# An antibody Fv against an Arthrobacter DUF6993 domain

This site, on a DUF6993 domain-containing protein from Arthrobacter, asks a binder to cover greasy helical surface while satisfying the amides and charges scattered across it. Methionine and leucine lie beside glutamine and serine, with a positively charged lysine nearby.

Target sequence: MAARVKTSLTALGNTTKSPNRGQMMQAMLSAGAVKNTVEVSIDKTPTGLAVDAIQSAARVAKECVIGQVRDGKAAVTVLPVLATDLCFVGDQH

Starting Fv, heavy then light: VH: QVQLVESGGGVVQPGRSLRLSCAASGFDFSNATMHWIRQSPGKGLEWVAIIFAFASITYYADSVKGRFTISRDNSKNTLYLQMNSLRAEDTAVYYCAKYEFSDDDDIEALTVWGQGTTVTVSS VL: DIQMTQSPSTLSTSVGDRVTITCRASQSVDKFLAWYQQKPGKAPKLLIYKASNLQSGVPSRFSGSGSGTEFTLTISSLQPDDFATYYCQQDQYPLTFGQGTKLEIK

Modelled complex:
């Protein structure tokens, strides 16, 4: 999963420096993630300021494959699920 | 006015090939995820293939894998389906459809469909 | 693959009636279910996405509900324009559709 997510987000980053939430969801699905295991982080702070980079995660068992694209550069890491069995705190999709 | 127009359908013998085209207008085709979906009296609506907007990543239904190829030409705003080794069970109306990944309304669905093009595989 | 089963397959009804169509999935699809309307000779038209969200331009008499494996489409007061075939579609790959529910004039 992590290698496929890295490949998809790298390809997305080649076309878009700061992908939006829909683009991040598309990238996770293109990597083969099952839709109901995907979470995408919030895109703005409560005051309406854009976040630095939107993150996406695919949940695989008790792990989260977390990716982002910042300035067109993809980064992927693997972390344990939170106590909620989710990857992100608060709002999710 | 968002529009999708399929063409290239016809009557062909089993084992032959056809290429379907889908002309897109009224939206940013190069950033759109596109599908082919077919409909037959016997099997109803059946997903065929997807092509994602970037890296030309594709997935296929098992029934067509190895025989059909989805592709796109972003300079022509055109989606293609190359259908090889056609079988009688491939007889259907073929639709192209745009899958929406909208931020504003959280839409994730097949929001725009073409009118369809008919493929008949018959001896 | 996730199998989608609609019921009923045909429903005879009258203008003004309340109509309910159900869709069951062979395994959980969470909220990722869409409903389409199709008239003869036309492509399907999106009505509902993510189980309950009404697509822009769709009349408010249409509503959707459910999550997991069981979903309903409701038409609160049937209009003449609503006689059509209705399909559910689950949104995990491979995408799969219900067999359809044909809504006919009584």
């Amino acid at each position: 999963m992590a290698a496929r997510v890295k490949t998809s987000l790298t390809a997305l980053g080649n076309t878009t420096k700061s992908p939006n939430r829909g683009q991040m969801m598309q990238a996770m699905l293109s990597a083969g993630a099952v839709k109901n295991t995907v979470e995408v982080s919030i895109d703005k702070t409560p005051t309406g300021l854009a976040v630095d980079a939107i993150q996406s995660a695919a949940r695989v068992a008790k792990e989260c494959v977390i990716g982002q694209v910042r300035d067109g550069k993809a980064a992927v890491t693997v972390l344990p699920v939170l106590a909620t069995d989710l990857c992100f705190v608060g709002d999710q999709h | 006015q968002v529009q999708l127009v399929e063409s290239g359908g016809g009557v062909v013998q089993p084992g032959r090939s056809l290429r379907l085209s889908c002309a897109a207008s009224g939206f940013d085709f190069s950033n759109a995820t596109m599908h082919w979906i077919r409909q037959s009296p016997g099997k109803g609506l059946e997903w065929v293939a997807i092509i994602f907007a970037f890296a030309s990543i594709t997935y296929y239904a098992d029934s067509v894998k190895g025989r059909f190829t989805i592709s796109r030409d972003n300079s022509k705003n055109t989606l293609y389906l190359q259908m090889n080794s056609l079988r009688a069970e491939d007889t259907a109306v073929y639709y192209c459809a745009k899958y929406e990944f909208s931020d504003d309304d959280d839409i994730e669905a097949l929001t725009v469909w073409g009118q369809g093009t008919t493929v008949t595989v018959s001896s | 693959d996730i199998q989608m089963t609609q019921s009923p397959s045909t429903l005879s009804t009258s203008v003004g009636d309340r109509v309910t169509i159900t869709c069951r999935a062979s395994q959980s699809v969470d909220k990722f279910l869409a409903w389409y309307q199709q008239k003869p000779g036309k492509a399907p038209k999106l009505l509902i996405y993510k189980a309950s969200n009404l697509q822009s331009g769709v009349p408010s008499r249409f509503s959707g509900s459910g999550s997991g494996t069981e979903f309903t489409l409701t038409i609160s007061s049937l209009q003449p324009d609503d006689f059509a075939t209705y399909y559910c579609q689950q949104d995990q790959y491979p995408l799969t559709f219900g067999q359809g529910t044909k809504l006919e004039i009584k």

All structures and binding effects here are model predictions, and experiments might disagree. Numbering is sequential along each chain, not by an antibody scheme. Antibody residues are marked heavy or light, and unmarked residues are the target's. Each mutant is built on, and compared with, the incumbent, the best design so far.

## The aromatic rings of CDR-H2 and CDR-H3

The first mutant combines heavy Phe54Tyr with light Gln92Asn. The phenylalanine rests on Ser8, Ala11, Leu12, Gln26 and Ala27, while the glutamine grazes Val34, Lys35 and Asn36. Predicted affinity increases, and both swaps enter the incumbent. The tyrosine packs against Ala11, Leu12, Thr15 and Gln26 and hydrogen-bonds to Gln23, so it plausibly suits a greasy patch with a polar rim. Light Asn92 remains peripheral, though the light Ser28 backbone gains a hydrogen bond to Asn36.

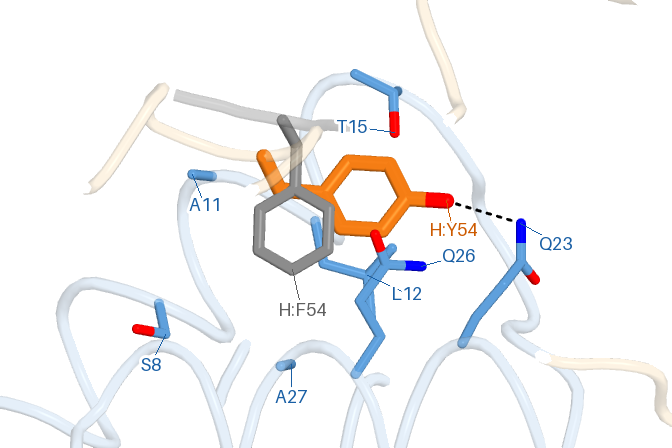
Heavy Phe54Tyr near Ala11, Leu12, Thr15 and Gln23, with the old side chain gray, the new one orange and target residues blue. These views use one predicted model apiece and draw its polar contacts as dashes; the discussion ignores those that don't recur across predictions.

Heavy Phe101Tyr comes with light Asp30Ser. The phenylalanine covers Gly22, Met25, Gln26 and Leu29, and the aspartate brushes Asn36. The calculation strongly disfavors the pair. The tyrosine lies against Arg21, Gly22 and Met25, giving up Gln26 and Leu29, perhaps because its hydroxyl is awkward to bury. The serine still only skims Asn36, and new hydrogen bonds from light Asn92 to that residue do not compensate.

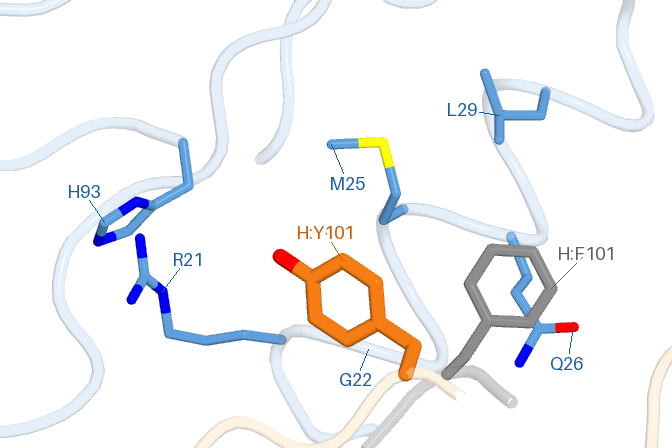
Heavy Phe101Tyr beside Arg21, Gly22, Met25, Gln26 and Leu29.

Heavy Phe52Met replaces a ring lying across Gln26, Leu29 and Ser30, while light Asn92Gln restores the original residue near Val34, Lys35 and Asn36. By the model, this mutant is far less likely to bind, and no reliable complex emerges. Since the starting design accommodates light Gln92, suspicion falls on the flexible methionine, which lacks a ring's flat face.

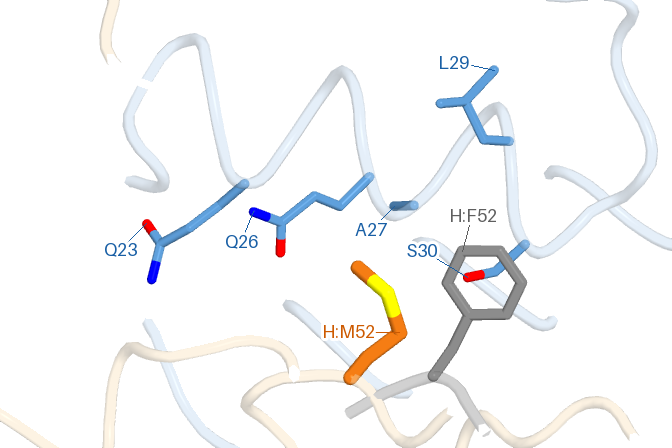
Heavy Phe52Met near Gln26, Leu29 and Ser30.

Heavy Tyr99Asp removes a hydrogen bond to Lys35, and heavy Phe101Tyr again alters the ring over Met25 and Leu29. Together they are predicted to be highly deleterious, leaving the binding position uncertain. Aspartate complements lysine in charge, but may be too short to stand in for tyrosine.

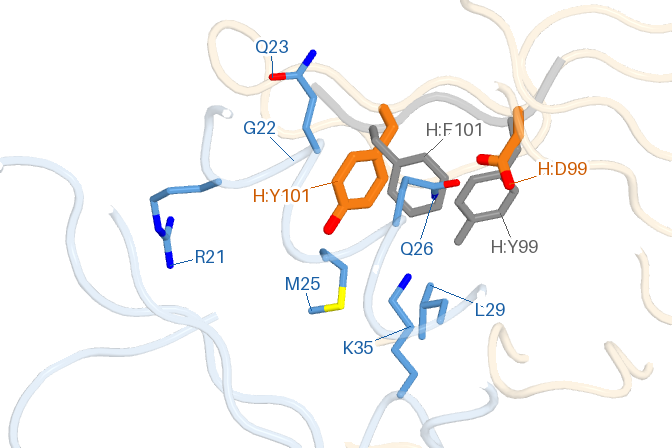
Heavy Phe101Tyr and heavy Tyr99Asp with Met25, Gln26, Leu29 and Lys35.

The next mutant carries heavy Thr33Asn, Phe101Thr and Asp106Thr. The old residues respectively hydrogen-bond to Gln26, cover the Gly22-to-Leu29 patch and graze His93. Predicted affinity decreases sharply. Heavy Asn33 merely brushes Gln26, heavy Thr101 packs only against Gly22, and heavy Thr106 skims that glycine. Heavy Phe52 also loses Leu29, and heavy Tyr54 trades Thr15 and Gln23 for Ala27 and Ser30. Lost hydrophobic cover is a likely cost.

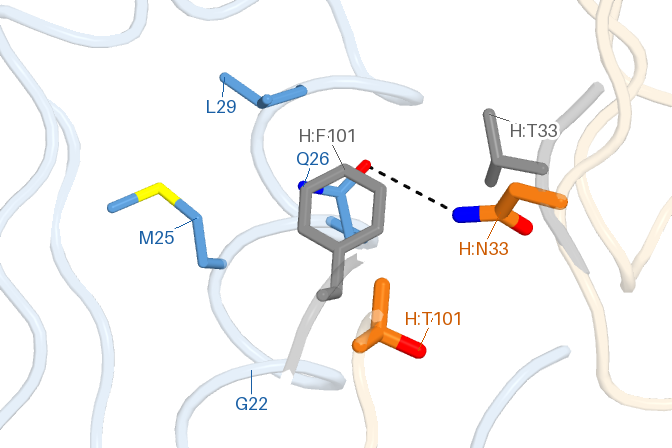
Heavy Phe101Thr and heavy Thr33Asn facing Gly22, Met25, Gln26 and Leu29.

Heavy Tyr54Trp changes the ring bonded to Gln23, and heavy Phe101His the one over Met25 and Leu29. The combination is predicted to be very harmful. Tryptophan keeps Ala11 and Leu12 but loses the Gln23 hydrogen bond, histidine retains only Gly22 and Gln26, and heavy Thr33 no longer bonds to Gln26. Aromaticity alone seems insufficient, with polar histidine probably a poor cover for methionine and leucine.

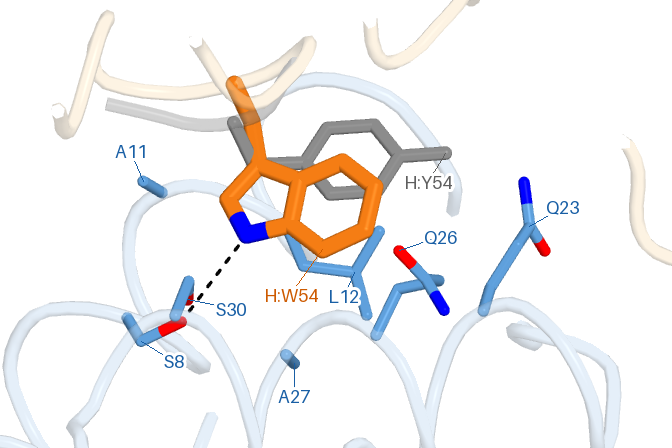
Heavy Tyr54Trp among Ala11, Leu12, Gln23, Gln26 and Ala27.

Heavy Ala32Thr and light Asp30Tyr enlarge residues that graze Gln26 and Asn36, respectively, while heavy Phe52Leu replaces the ring on Gln26, Leu29 and Ser30. The calculation weighs heavily against this mutant and cannot place it with confidence. Leucine may not reproduce the ring's packing, although crowding by either larger residue could also contribute.

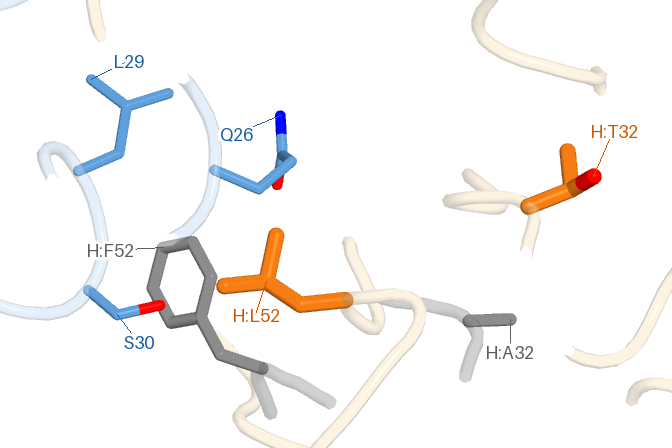
Heavy Phe52Leu and heavy Ala32Thr near Gln26, Leu29 and Ser30.

## Around Lys35 and Asn36

Heavy Ala55Gly, light Asp30Ser and light Asn92Gln all alter glancing contacts: the first with Ala11, the second with Asn36, and the third with Val34, Lys35 and Asn36. Predicted affinity decreases. The replacements graze the same residues, so the contacts do not explain the loss.

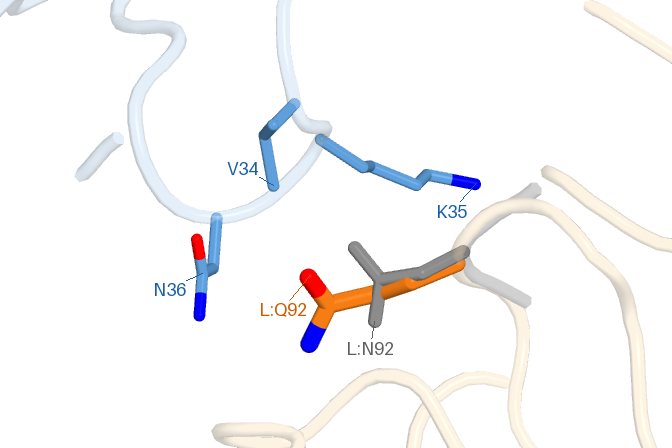
Light Asn92Gln beside Val34, Lys35 and Asn36.

Light Phe32Leu removes a ring lying against Lys35 and Asn36, and light Asp91Met removes a salt bridge to Lys35. The model makes binding much less likely and finds no dependable arrangement. A lysine is well served by a ring along its hydrocarbon stem and a carboxylate at its tip, and losing both together probably undermines this site.

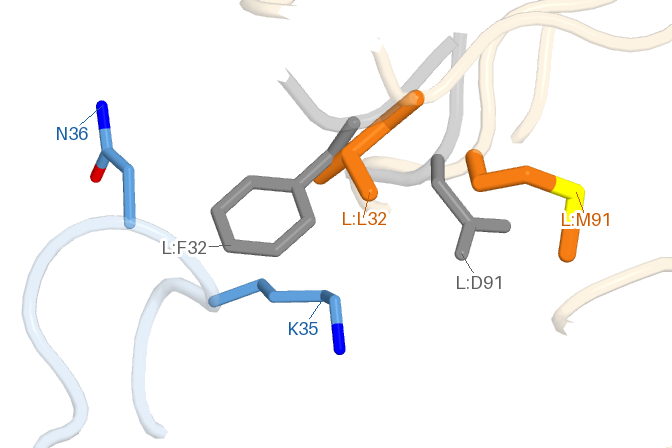
Light Phe32Leu and light Asp91Met around Lys35 and Asn36.

Heavy Tyr99Leu is paired with heavy Asp103Gln. The tyrosine hydrogen-bonds to Lys35, while the aspartate lies against Asn20 and bonds to the Arg21 backbone. These swaps are predicted to be strongly deleterious. Leucine makes no lasting target contact, and glutamine keeps Asn20 but bonds to Asp43 instead of Arg21. The new bond apparently cannot repay the lost polar anchors.

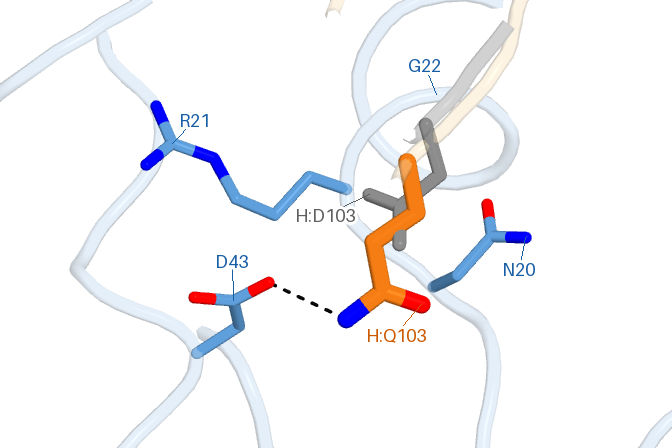
Heavy Asp103Gln with Asn20, Arg21, Gly22 and Asp43.

## The helix from Gly22 to Ser30

Heavy Ile57Pro changes a residue resting on Ser30, alongside heavy Phe101Tyr over Met25 and Leu29. Predicted affinity falls steeply, and the model settles on no trustworthy complex. Proline may distort CDR-H2, but its effect cannot be separated from the tyrosine's.

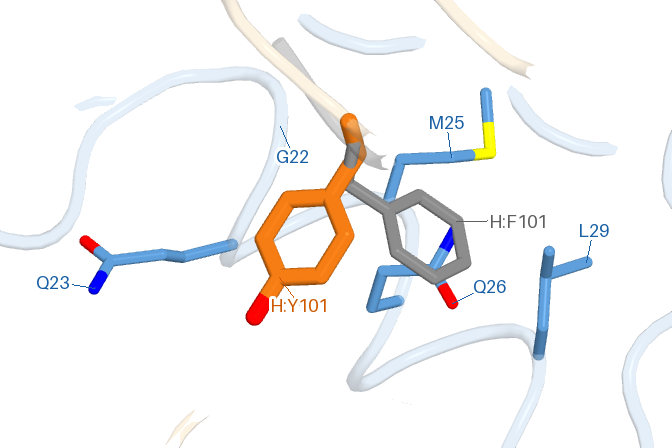
Heavy Phe101Tyr near Gly22, Gln23, Met25, Gln26 and Leu29.

Heavy Phe52Thr and heavy Tyr54Arg replace the rings covering Leu29 and Ser30 on one side and Ala11, Leu12 and Thr15 on the other. This mutant is strongly disfavored by the calculation, with no convincing bound structure. A small polar residue and a flexible cation are probably poor covers for this largely nonpolar surface.

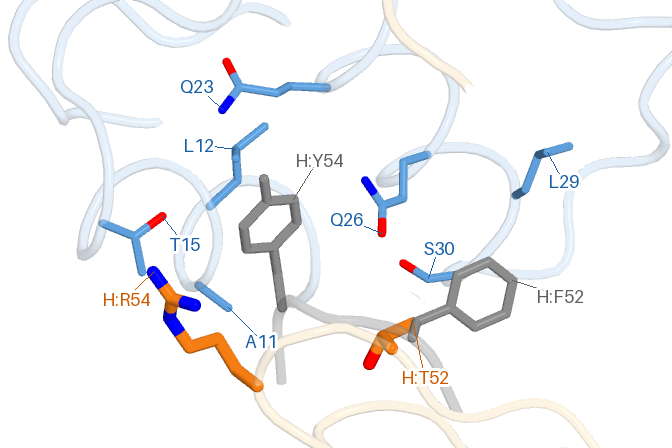
Heavy Tyr54Arg and heavy Phe52Thr, laid onto the earlier design's pose, near Ala11, Leu12, Gln23, Gln26 and Leu29.

Heavy Asn31Asp alters a residue grazing Thr15 and Gln26, and heavy Ile57Thr the one resting on Ser30. The pair is predicted to be beneficial, and the incumbent takes both. Threonine keeps isoleucine's branched shape but hydrogen-bonds to Ser30, plausibly a better match for a serine hydroxyl. The aspartate only brushes Gln26, and the light Ser28 bond to Asn36 disappears.

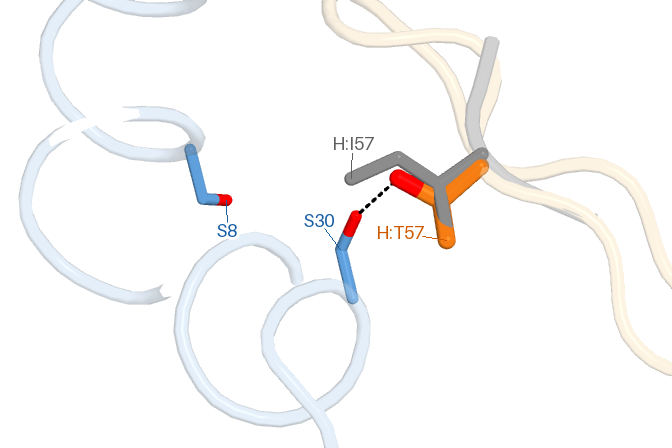
Heavy Ile57Thr with Ser8 and Ser30.

Heavy Phe101Tyr, at the Met25 and Leu29 patch, now accompanies heavy Asp104Tyr, at a position without stable target contact. By the model, binding becomes less likely. Heavy Tyr101 touches Gly22, Gln23 and Gln26 but leaves both hydrophobic residues, and heavy Tyr104 finds no steady partner. The ring sits differently from before, yet again loses Leu29, suggesting that the hydroxyl disturbs its fit.

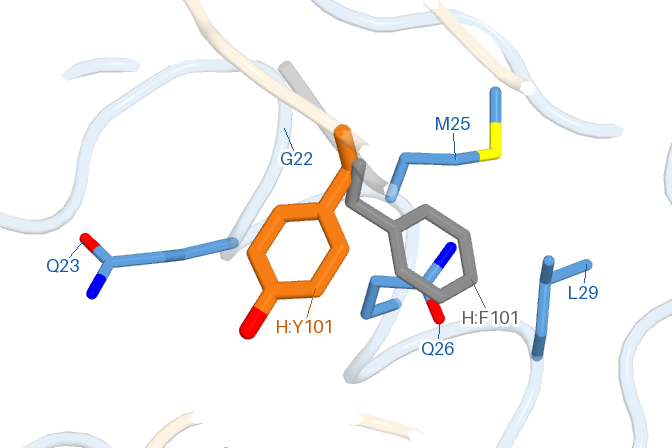
Heavy Phe101Tyr against Gly22, Gln23, Met25, Gln26 and Leu29.

## CDR-L3 and CDR-H1

Heavy Ala32Ser changes a residue skimming Gln26, while heavy Ile107Leu and light Tyr93Arg change residues with no persistent target contact. The set is predicted to be helpful and becomes the incumbent. The serine still skims Gln26, the leucine stays uninvolved, and the arginine just reaches Val34. Heavy Phe52 loses Gln26, but light Asp30 now packs against Asn36, and light Asn92 hydrogen-bonds to the backbones of Lys35 and Asn36. The benefit may come indirectly, through better seating of the light chain.

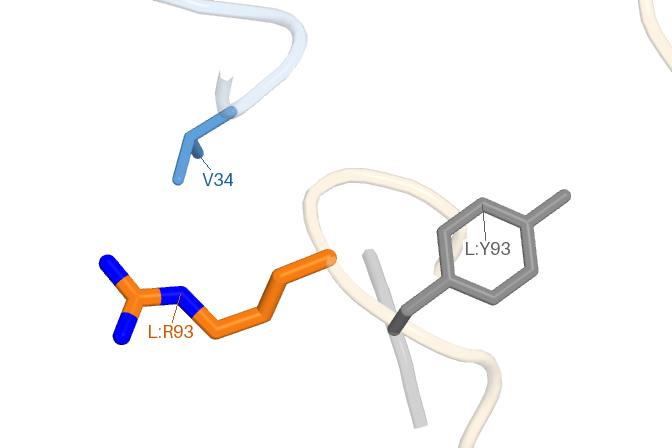
Light Tyr93Arg beside Val34.

Heavy Thr33Gln replaces a hydrogen-bond partner of Gln26, and light Asn92Asp alters the residue bonded to the Lys35 and Asn36 backbones. Predicted affinity decreases. The aspartate keeps those bonds and adds another to Asn36, but the glutamine only grazes Gln26, and heavy Asp103 loses its packing on Asn20. As with asparagine at heavy position 33, the missing Gln26 bond is a plausible cost.

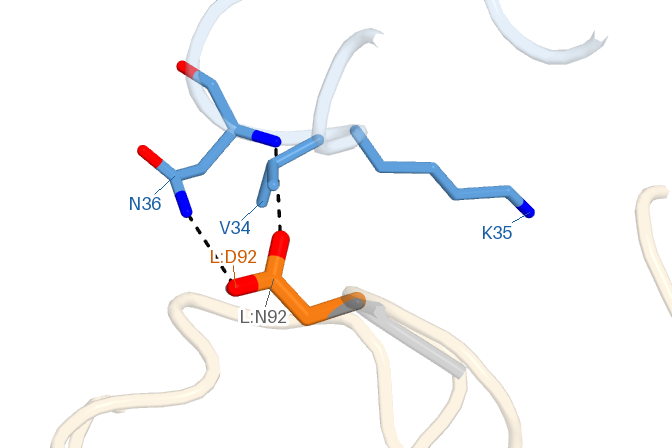
Light Asn92Asp with Val34, Lys35 and Asn36.

## What the site asks of a binder

The best design carries heavy Asn31Asp, Ala32Ser, Phe54Tyr, Ile57Thr and Ile107Leu with light Gln92Asn and Tyr93Arg. Its predicted affinity is far above the starting design's, and its interface is modelled with confidence.

Final Fv: VH: QVQLVESGGGVVQPGRSLRLSCAASGFDFSDSTMHWIRQSPGKGLEWVAIIFAYASTTYYADSVKGRFTISRDNSKNTLYLQMNSLRAEDTAVYYCAKYEFSDDDDLEALTVWGQGTTVTVSS VL: DIQMTQSPSTLSTSVGDRVTITCRASQSVDKFLAWYQQKPGKAPKLLIYKASNLQSGVPSRFSGSGSGTEFTLTISSLQPDDFATYYCQQDNRPLTFGQGTKLEIK

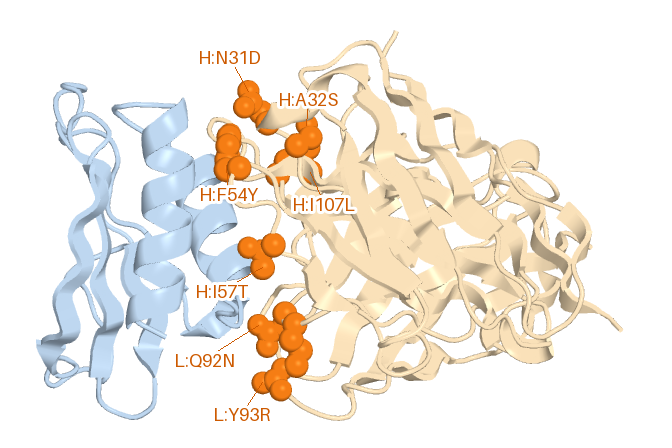
The whole final complex, with the target pale blue, the binder pale orange and side chains that differ from the start as orange spheres.

Every mutant combines swaps, so preferences at single positions are inferences. The predictions favor phenylalanine at heavy 101 over Met25 and Leu29, phenylalanine at heavy 52 over Leu29 and Ser30, and tyrosine at heavy 54, covering Ala11 and Leu12 while bonding to Gln23. Short hydroxyl side chains suit the neighboring polar groups: heavy Thr33 for Gln26 and heavy Thr57 for Ser30. Heavy Tyr59 bonds to Arg4 and the Ser30 and Gly32 backbones, and heavy Asp103 to the Arg21 backbone.

Around Lys35, the favored arrangement keeps salt bridges from light Asp91 and heavy Glu108, a hydrogen bond from heavy Tyr99 and packing from light Phe32, with light Asn92 holding the adjoining backbone. The predictions argue against replacing the phenylalanines, even with tyrosine at heavy 101, against swapping heavy Thr33 for an amide, and against removing partners of Lys35. Gains come in mutants that preserve these anchors and adjust the rim around them.